The target is a bacterial DUF4258 domain-containing protein.

Target sequence: MSRPDRMISSEEIEAVIWNGEVIEDYPEDRRGNSCLIWGVGEGNRVLHVVCAPKVDYLAIITAYLPDPEAWSEDFKRRKP

Starting antibody Fv, with each chain numbered sequentially: VH: QVQLQESGPGLVKPSETLSLTCTVSGFPVNRGSNHWVRQAPGKGLEWLGVIQVFGMPPYNTPFTSRLTISVDTSKNQFSLKLSSVTAADTAVYYCARNGDAALAHWGQGTLVTVSS VL: EIVLTQSPDFQSVTPKEKVTITCRASQSVTTYFHWYQQKPDQSPKLLIKHATELVSGIPSRFSGSGSGTDFTLTINSLEAEDAATYYCQQIFRLPRTFGQGTKLEIK

In silico complex, binder last:
Amino acid sequence: MSRPDRMISSEEIEAVIWNGEVIEDYPEDRRGNSCLIWGVGEGNRVLHVVCAPKVDYLAIITAYLPDPEAWSEDFKRRKP
Amino acid sequence: QVQLQESGPGLVKPSETLSLTCTVSGFPVNRGSNHWVRQAPGKGLEWLGVIQVFGMPPYNTPFTSRLTISVDTSKNQFSLKLSSVTAADTAVYYCARNGDAALAHWGQGTLVTVSS
Amino acid sequence: EIVLTQSPDFQSVTPKEKVTITCRASQSVTTYFHWYQQKPDQSPKLLIKHATELVSGIPSRFSGSGSGTDFTLTINSLEAEDAATYYCQQIFRLPRTFGQGTKLEIK
Repeated sequence: MSRPDRMISSEEIEAVIWNGEVIEDYPEDRRGNSCLIWGVGEGNRVLHVVCAPKVDYLAIITAYLPDPEAWSEDFKRRKP
Repeated sequence: QVQLQESGPGLVKPSETLSLTCTVSGFPVNRGSNHWVRQAPGKGLEWLGVIQVFGMPPYNTPFTSRLTISVDTSKNQFSLKLSSVTAADTAVYYCARNGDAALAHWGQGTLVTVSS
Repeated sequence: EIVLTQSPDFQSVTPKEKVTITCRASQSVTTYFHWYQQKPDQSPKLLIKHATELVSGIPSRFSGSGSGTDFTLTINSLEAEDAATYYCQQIFRLPRTFGQGTKLEIK
């Protein structure tokens, strides 16, 4: 983790959760149903957060800066 | 495109419950965050709360005990209930949705007057 | 709660003038900060997102700057249709809060 853009704060994750857009659903996952949320972090960088709602809490599975080689220019659709 | 339209009674008696519905078109209600904002006559904007697809909505602190925001995915709607209203709750109520993490989509607003 | 204080509360302006509106946050909000325009009897309209990003369809005479606690909205050649109330908003912490508004009127 030598690059600053790899450190994602709890504030950024919370902002994605409450201000973001669900862009993919992962039904029937081994961990239960989960989804991918698109949002904006510090310095206007795009973040992806994968989470799974549980009975009484929200599980954060992973958070990352999306790969521009794998995603559209706005990072909302996967490239073919 | 994404369009939002508030509906509900324009007049509510004190101590009763204010109930509003926002109808969303052009985007699924369960794919983005759904907000309520109000504006008392001649005053500024006040954020009330948000609901995301997975529930557990955070509300603005003064409203925690009186406010409920809910989603009806079958009708593509989300709703506001504010209990125990007073004259201080008289305002234009807006529903709004995020676009790129900012409130890009707003309804036209509906005035709710709290009066005896 | 994070308080946003706008300056000025009101300004009477002439077309073609450069106008600046400031917003100060009571604590750092980084770039989790937006500007809205509201014309009389209309809904708010998003102008600037994330402190500096002009929203598609908004005229290029609008710009935003700042980070942390001090933010500025600039209108570089005021048009008559820019008469409105302008609000800043932070989304760094709950509850989300707006500034008190800055009303611009045309002379």

All structures and binding effects described here are predicted by computation, not measured in a laboratory.

## Variant 1: heavy G32→N

Heavy G32, in CDR-H1, only grazes target G20 and E21. With asparagine in its place, predicted binding is about the same. The new side chain rests against target E21, but heavy Q52 and F54 lose some contacts, which may cancel any benefit. The starting design remains the parent.

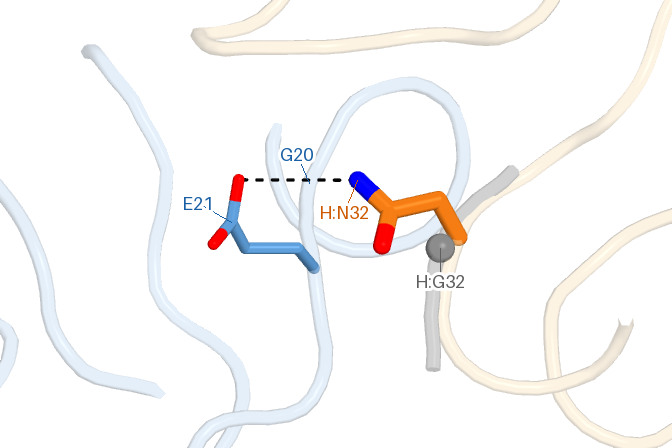
Heavy G32→N beside target G20 and E21, with the old side chain in gray, the new one in orange and target residues in blue. Dashes in these pictures mark polar contacts in a single prediction; a bond that most other predictions lack is treated as absent in the text.

## Variant 2: light Y32→W

Light Y32, in CDR-L1, lies against target E12, A15, G41 and E42. Enlarging it to tryptophan is predicted to destabilize the complex, so the edit is dropped. The indole keeps target A15 and G41 and reaches V40, but loses both glutamates. The larger ring probably fits this surface awkwardly.

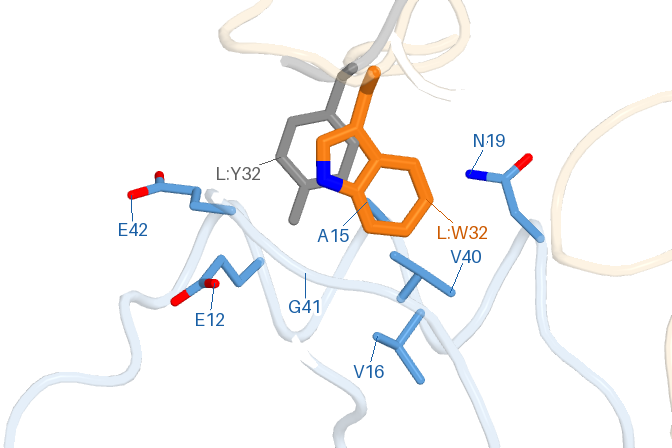
Light Y32→W among target E12, A15, V40, G41 and E42.

## Variant 3: heavy F54→E

Heavy F54, in CDR-H2, sits in a hydrophobic patch formed by target I17, W18, I37, P53 and L58. The glutamate variant scores below the parent and is set aside. The new residue finds no stable partner, and contacts shift in CDR-H1 and CDR-H2. A carboxylate is costly to pull out of water, and this patch likely offers little in return.

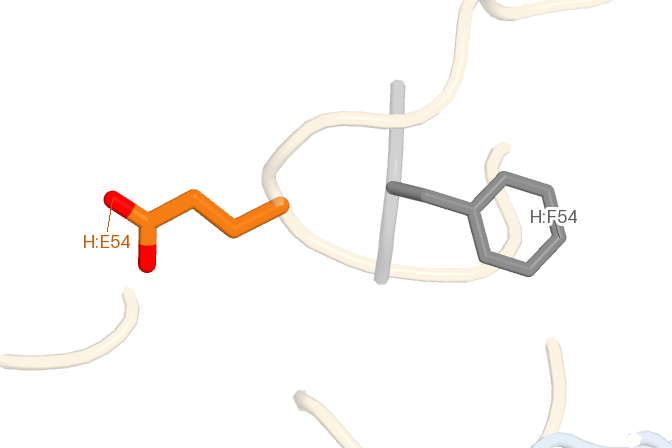
Heavy F54→E, with the parent antibody overlaid on the new pose.

## Variant 4: light L94→V

Light L94, in CDR-L3, leans on target W18. Shortening it to valine makes little difference to predicted binding, and leucine stays. Valine has no consistent contact with the target, and the salt bridge from light R93 to target E11 also disappears, suggesting that neither interaction is essential.

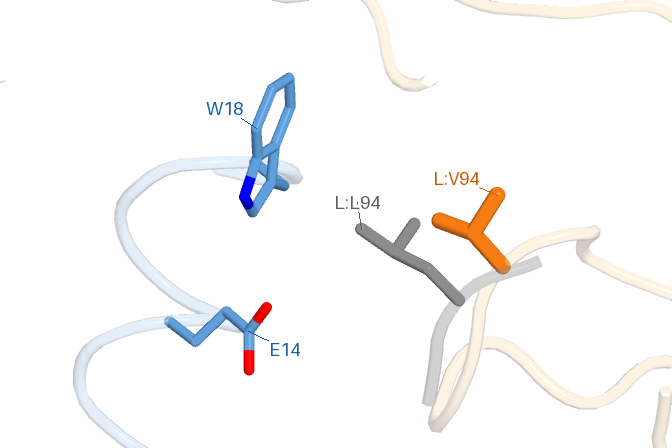
Light L94→V near target E14 and W18.

## Variant 5: heavy A101→S

Heavy A101, in CDR-H3, touches target V40. Serine scores level with the parent and is not adopted. It keeps that contact, while others come and go around CDR-H2. Being nearly as small as alanine, it probably fits the same space.

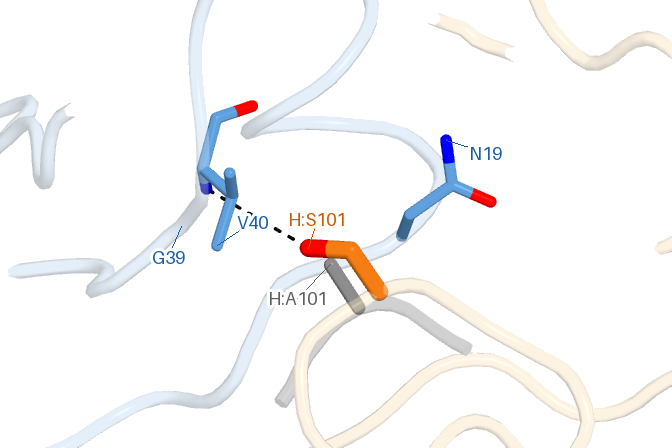
Heavy A101→S with target N19, G39 and V40.

## Variant 6: heavy R31→L

Heavy R31, in CDR-H1, lies along target V22, shares a backbone-to-backbone hydrogen bond with it, and forms a salt bridge with target D25. With leucine, predicted binding is far weaker, so arginine stays. The variant cannot be placed reliably on the target, leaving its contacts unknown. Loss of the charge pair is a plausible cause.

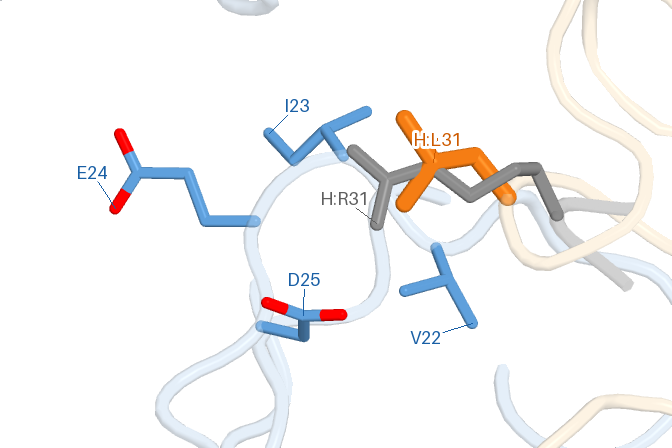
Heavy R31→L alongside target V22, I23, E24 and D25.

## Variant 7: light Y32→I

Isoleucine replaces the light-chain tyrosine that contacts target E12, A15, G41 and E42. The edit is predicted to stabilize the complex, and this variant becomes the parent. Isoleucine keeps target A15 and G41, while light L94 gains a contact with target E14. Given the tryptophan result, a compact hydrophobic side chain seems to suit this spot better than a broad ring.

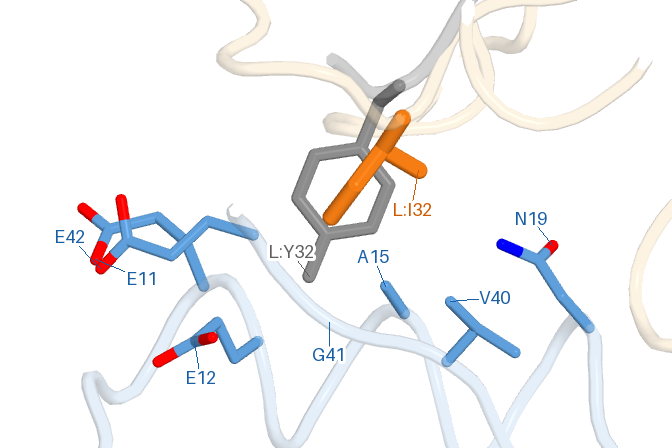
Light Y32→I among target E12, A15, G41 and E42.

## Variant 8: heavy G32→N

In the new parent, heavy G32 still only brushes target G20 and E21. Asparagine again leaves predicted binding essentially unchanged and is not kept. It meets target E21 as heavy F27 lets go of that residue, so one contact may simply replace another.

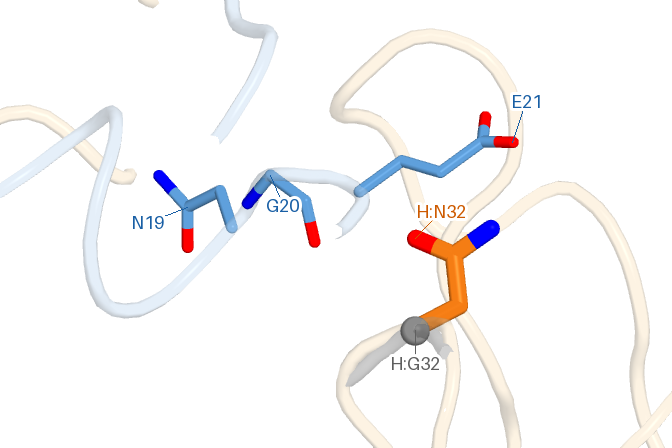
Heavy G32→N near target N19, G20 and E21.

## Variant 9: heavy A101→R

Heavy A101, next to target V40, becomes a long, charged arginine. The variant scores far below the parent and is discarded. Arginine settles on no target residue, and neighboring heavy D100 loses its salt bridge to target K76. The side chain is probably too large for the site, and its charge may disturb that pairing too.

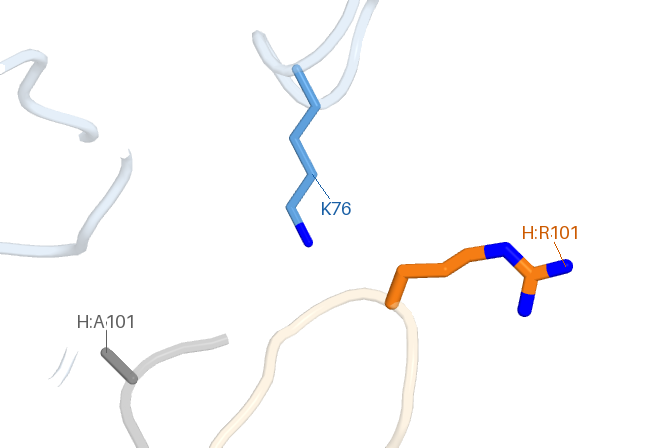
Heavy A101→R and target K76, with the parent antibody overlaid on the new pose.

## Variant 10: light R96→E

Light R96, in CDR-L3, hydrogen-bonds to target N19 in the current parent. Reversing its charge with glutamate makes predicted binding stronger, and the edit is carried forward. Glutamate also bonds to target N19, while light I91 loses a backbone hydrogen bond there and light L94 leaves target E14. These contacts do not explain the gain, though the N19 amide may be better served by an acceptor than a donor here.

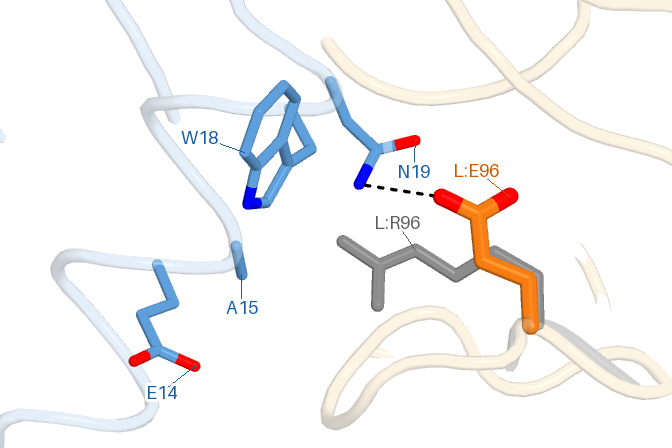
Light R96→E with target E14, A15, W18 and N19.

## Variant 11: heavy F54→P

Heavy F54 now rests on target P53 and L58. Proline scores about the same as the parent, which keeps its phenylalanine. The smaller ring only skims target P53, but heavy M56 shifts onto target I17 and W18, perhaps compensating. Set beside the glutamate result, this suggests that nonpolar character matters more here than aromaticity.

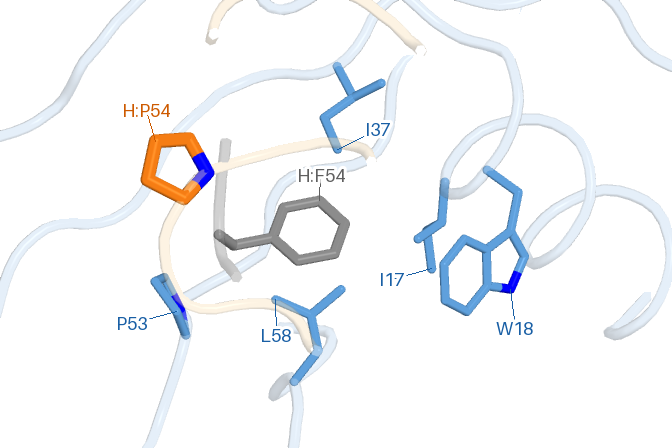
Heavy F54→P facing target I17, W18, I37, P53 and L58.

## Variant 12: heavy M56→F

Heavy M56, in CDR-H2, contacts target D56 and Y57. Phenylalanine is predicted to neither stabilize nor destabilize the complex, so methionine remains. The ring holds on to target Y57 but not D56. Either hydrophobic side chain appears adequate.

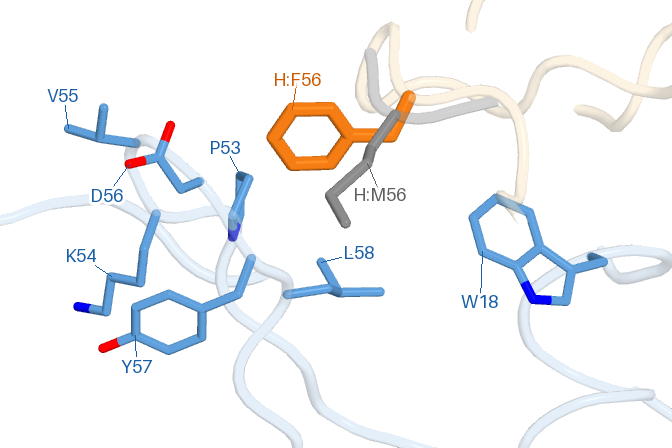
Heavy M56→F near target W18, D56, Y57 and L58.

## Variant 13: light F92→N

Light F92, in CDR-L3, lies against target E11. Swapping it for asparagine has little effect on predicted binding, and the parent stands. Asparagine makes only glancing contact with target E11 and A15, so the ring's packing probably contributes little.

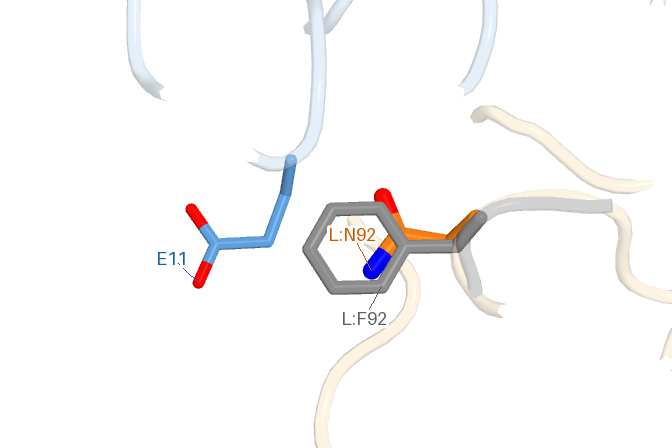
Light F92→N beside target E11.

## Variant 14: light R93→K

Light R93, also in CDR-L3, forms a salt bridge with target E11. Lysine scores on a par with the parent and is not taken up. It retains the positive charge but hardly reaches target E11. As in variant 4, this salt bridge looks dispensable.

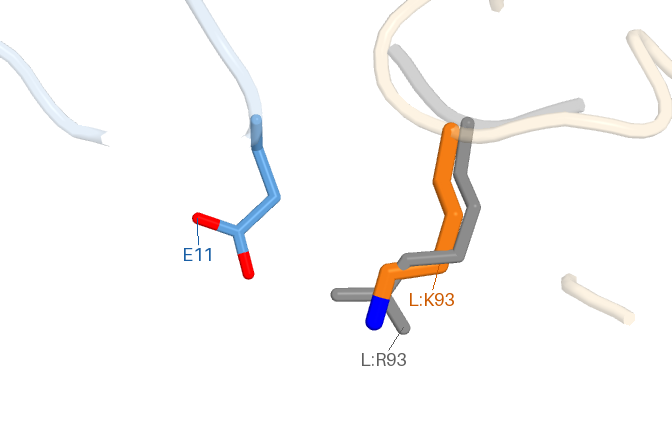
Light R93→K beside target E11.

## Variant 15: heavy Q52→N

Heavy Q52, in CDR-H2, hydrogen-bonds to the backbone of target I17 and G20 and sits against W18. Asparagine, one methylene shorter, is predicted to stabilize the complex, giving a new parent. It keeps the I17 bond and the W18 contact, but not the G20 bond. Heavy H35 gains a hydrogen bond to target N19 and heavy M56 reaches target W18, while some contacts lapse, including heavy N98's bond to the target N19 backbone. The shorter amide may let its neighbors settle more favorably.

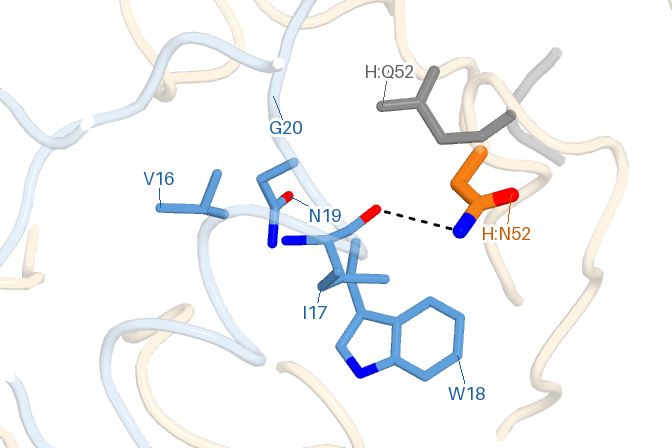
Heavy Q52→N along target I17, W18, N19 and G20.

## Variant 16: heavy G32→N

With heavy N52 in place, heavy G32 remains at the fringe of target G20 and E21. Asparagine once more scores about level with the parent, and glycine stays. The side chain meets target E21 and light I32 regains target A15, but heavy S33 loses its hydrogen bond to the target G20 backbone. Gains and losses seem to balance.

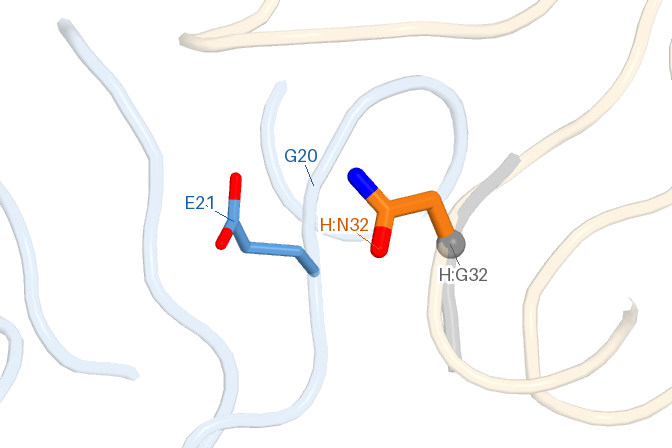
Heavy G32→N next to target G20 and E21.

## Variant 17: heavy A101→L

Leucine replaces heavy A101 at its contact with target V40. Predicted binding is weaker, so alanine is retained. Leucine touches target N19, G39 and V40, yet hydrogen bonds vanish between heavy N98 and target N19, and between light T52 and target N44. With serine tolerated and arginine strongly disfavored, crowding is the likely explanation.

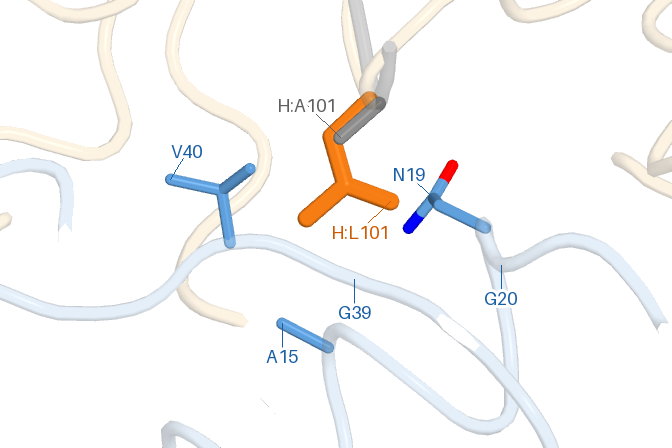
Heavy A101→L among target N19, G39 and V40.

## What this target wants from a binder

The best design is variant 15, which combines light Y32→I, light R96→E and heavy Q52→N. Its predicted binding is far stronger than the starting design's, and its interface is modelled with confidence.

Final sequence: VH: QVQLQESGPGLVKPSETLSLTCTVSGFPVNRGSNHWVRQAPGKGLEWLGVINVFGMPPYNTPFTSRLTISVDTSKNQFSLKLSSVTAADTAVYYCARNGDAALAHWGQGTLVTVSS VL: EIVLTQSPDFQSVTPKEKVTITCRASQSVTTIFHWYQQKPDQSPKLLIKHATELVSGIPSRFSGSGSGTDFTLTINSLEAEDAATYYCQQIFRLPETFGQGTKLEIK

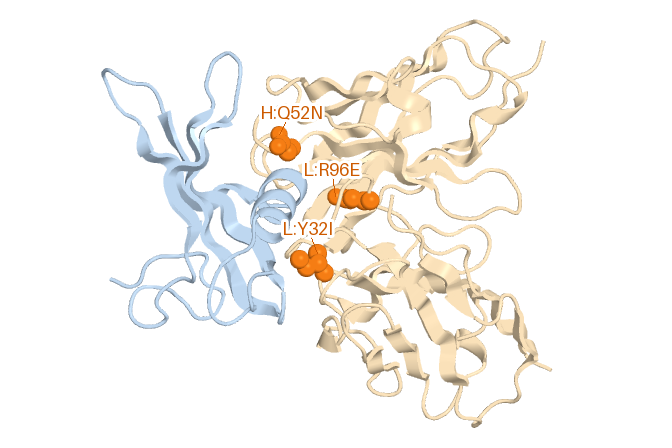
The final complex, with the target in pale blue, the antibody in pale orange and side chains that differ from the start as orange spheres.

The predictions favor polar side chains around target I17 to G20: asparagine at heavy 52 to bond with the backbone, and glutamate at light 96 to bond with target N19. Heavy S33, H35 and N98 complete this modelled network, though they are not varied. Arginine is favored at heavy 31, opposite target D25.

At the hydrophobic contacts, the predictions favor fit over bulk: a nonpolar residue at heavy 54 near target P53 and L58, a compact isoleucine at light 32 against target G41, and a small alanine or serine at heavy 101 beside target V40. Heavy 32 and 56 and light 92 to 94 tolerate the edits tried without benefiting.

The edits to avoid, by these predictions, are trading heavy R31 for leucine, putting an acid at heavy 54, and adding bulk at light 32 or heavy 101, even when the larger side chain reaches new parts of the target.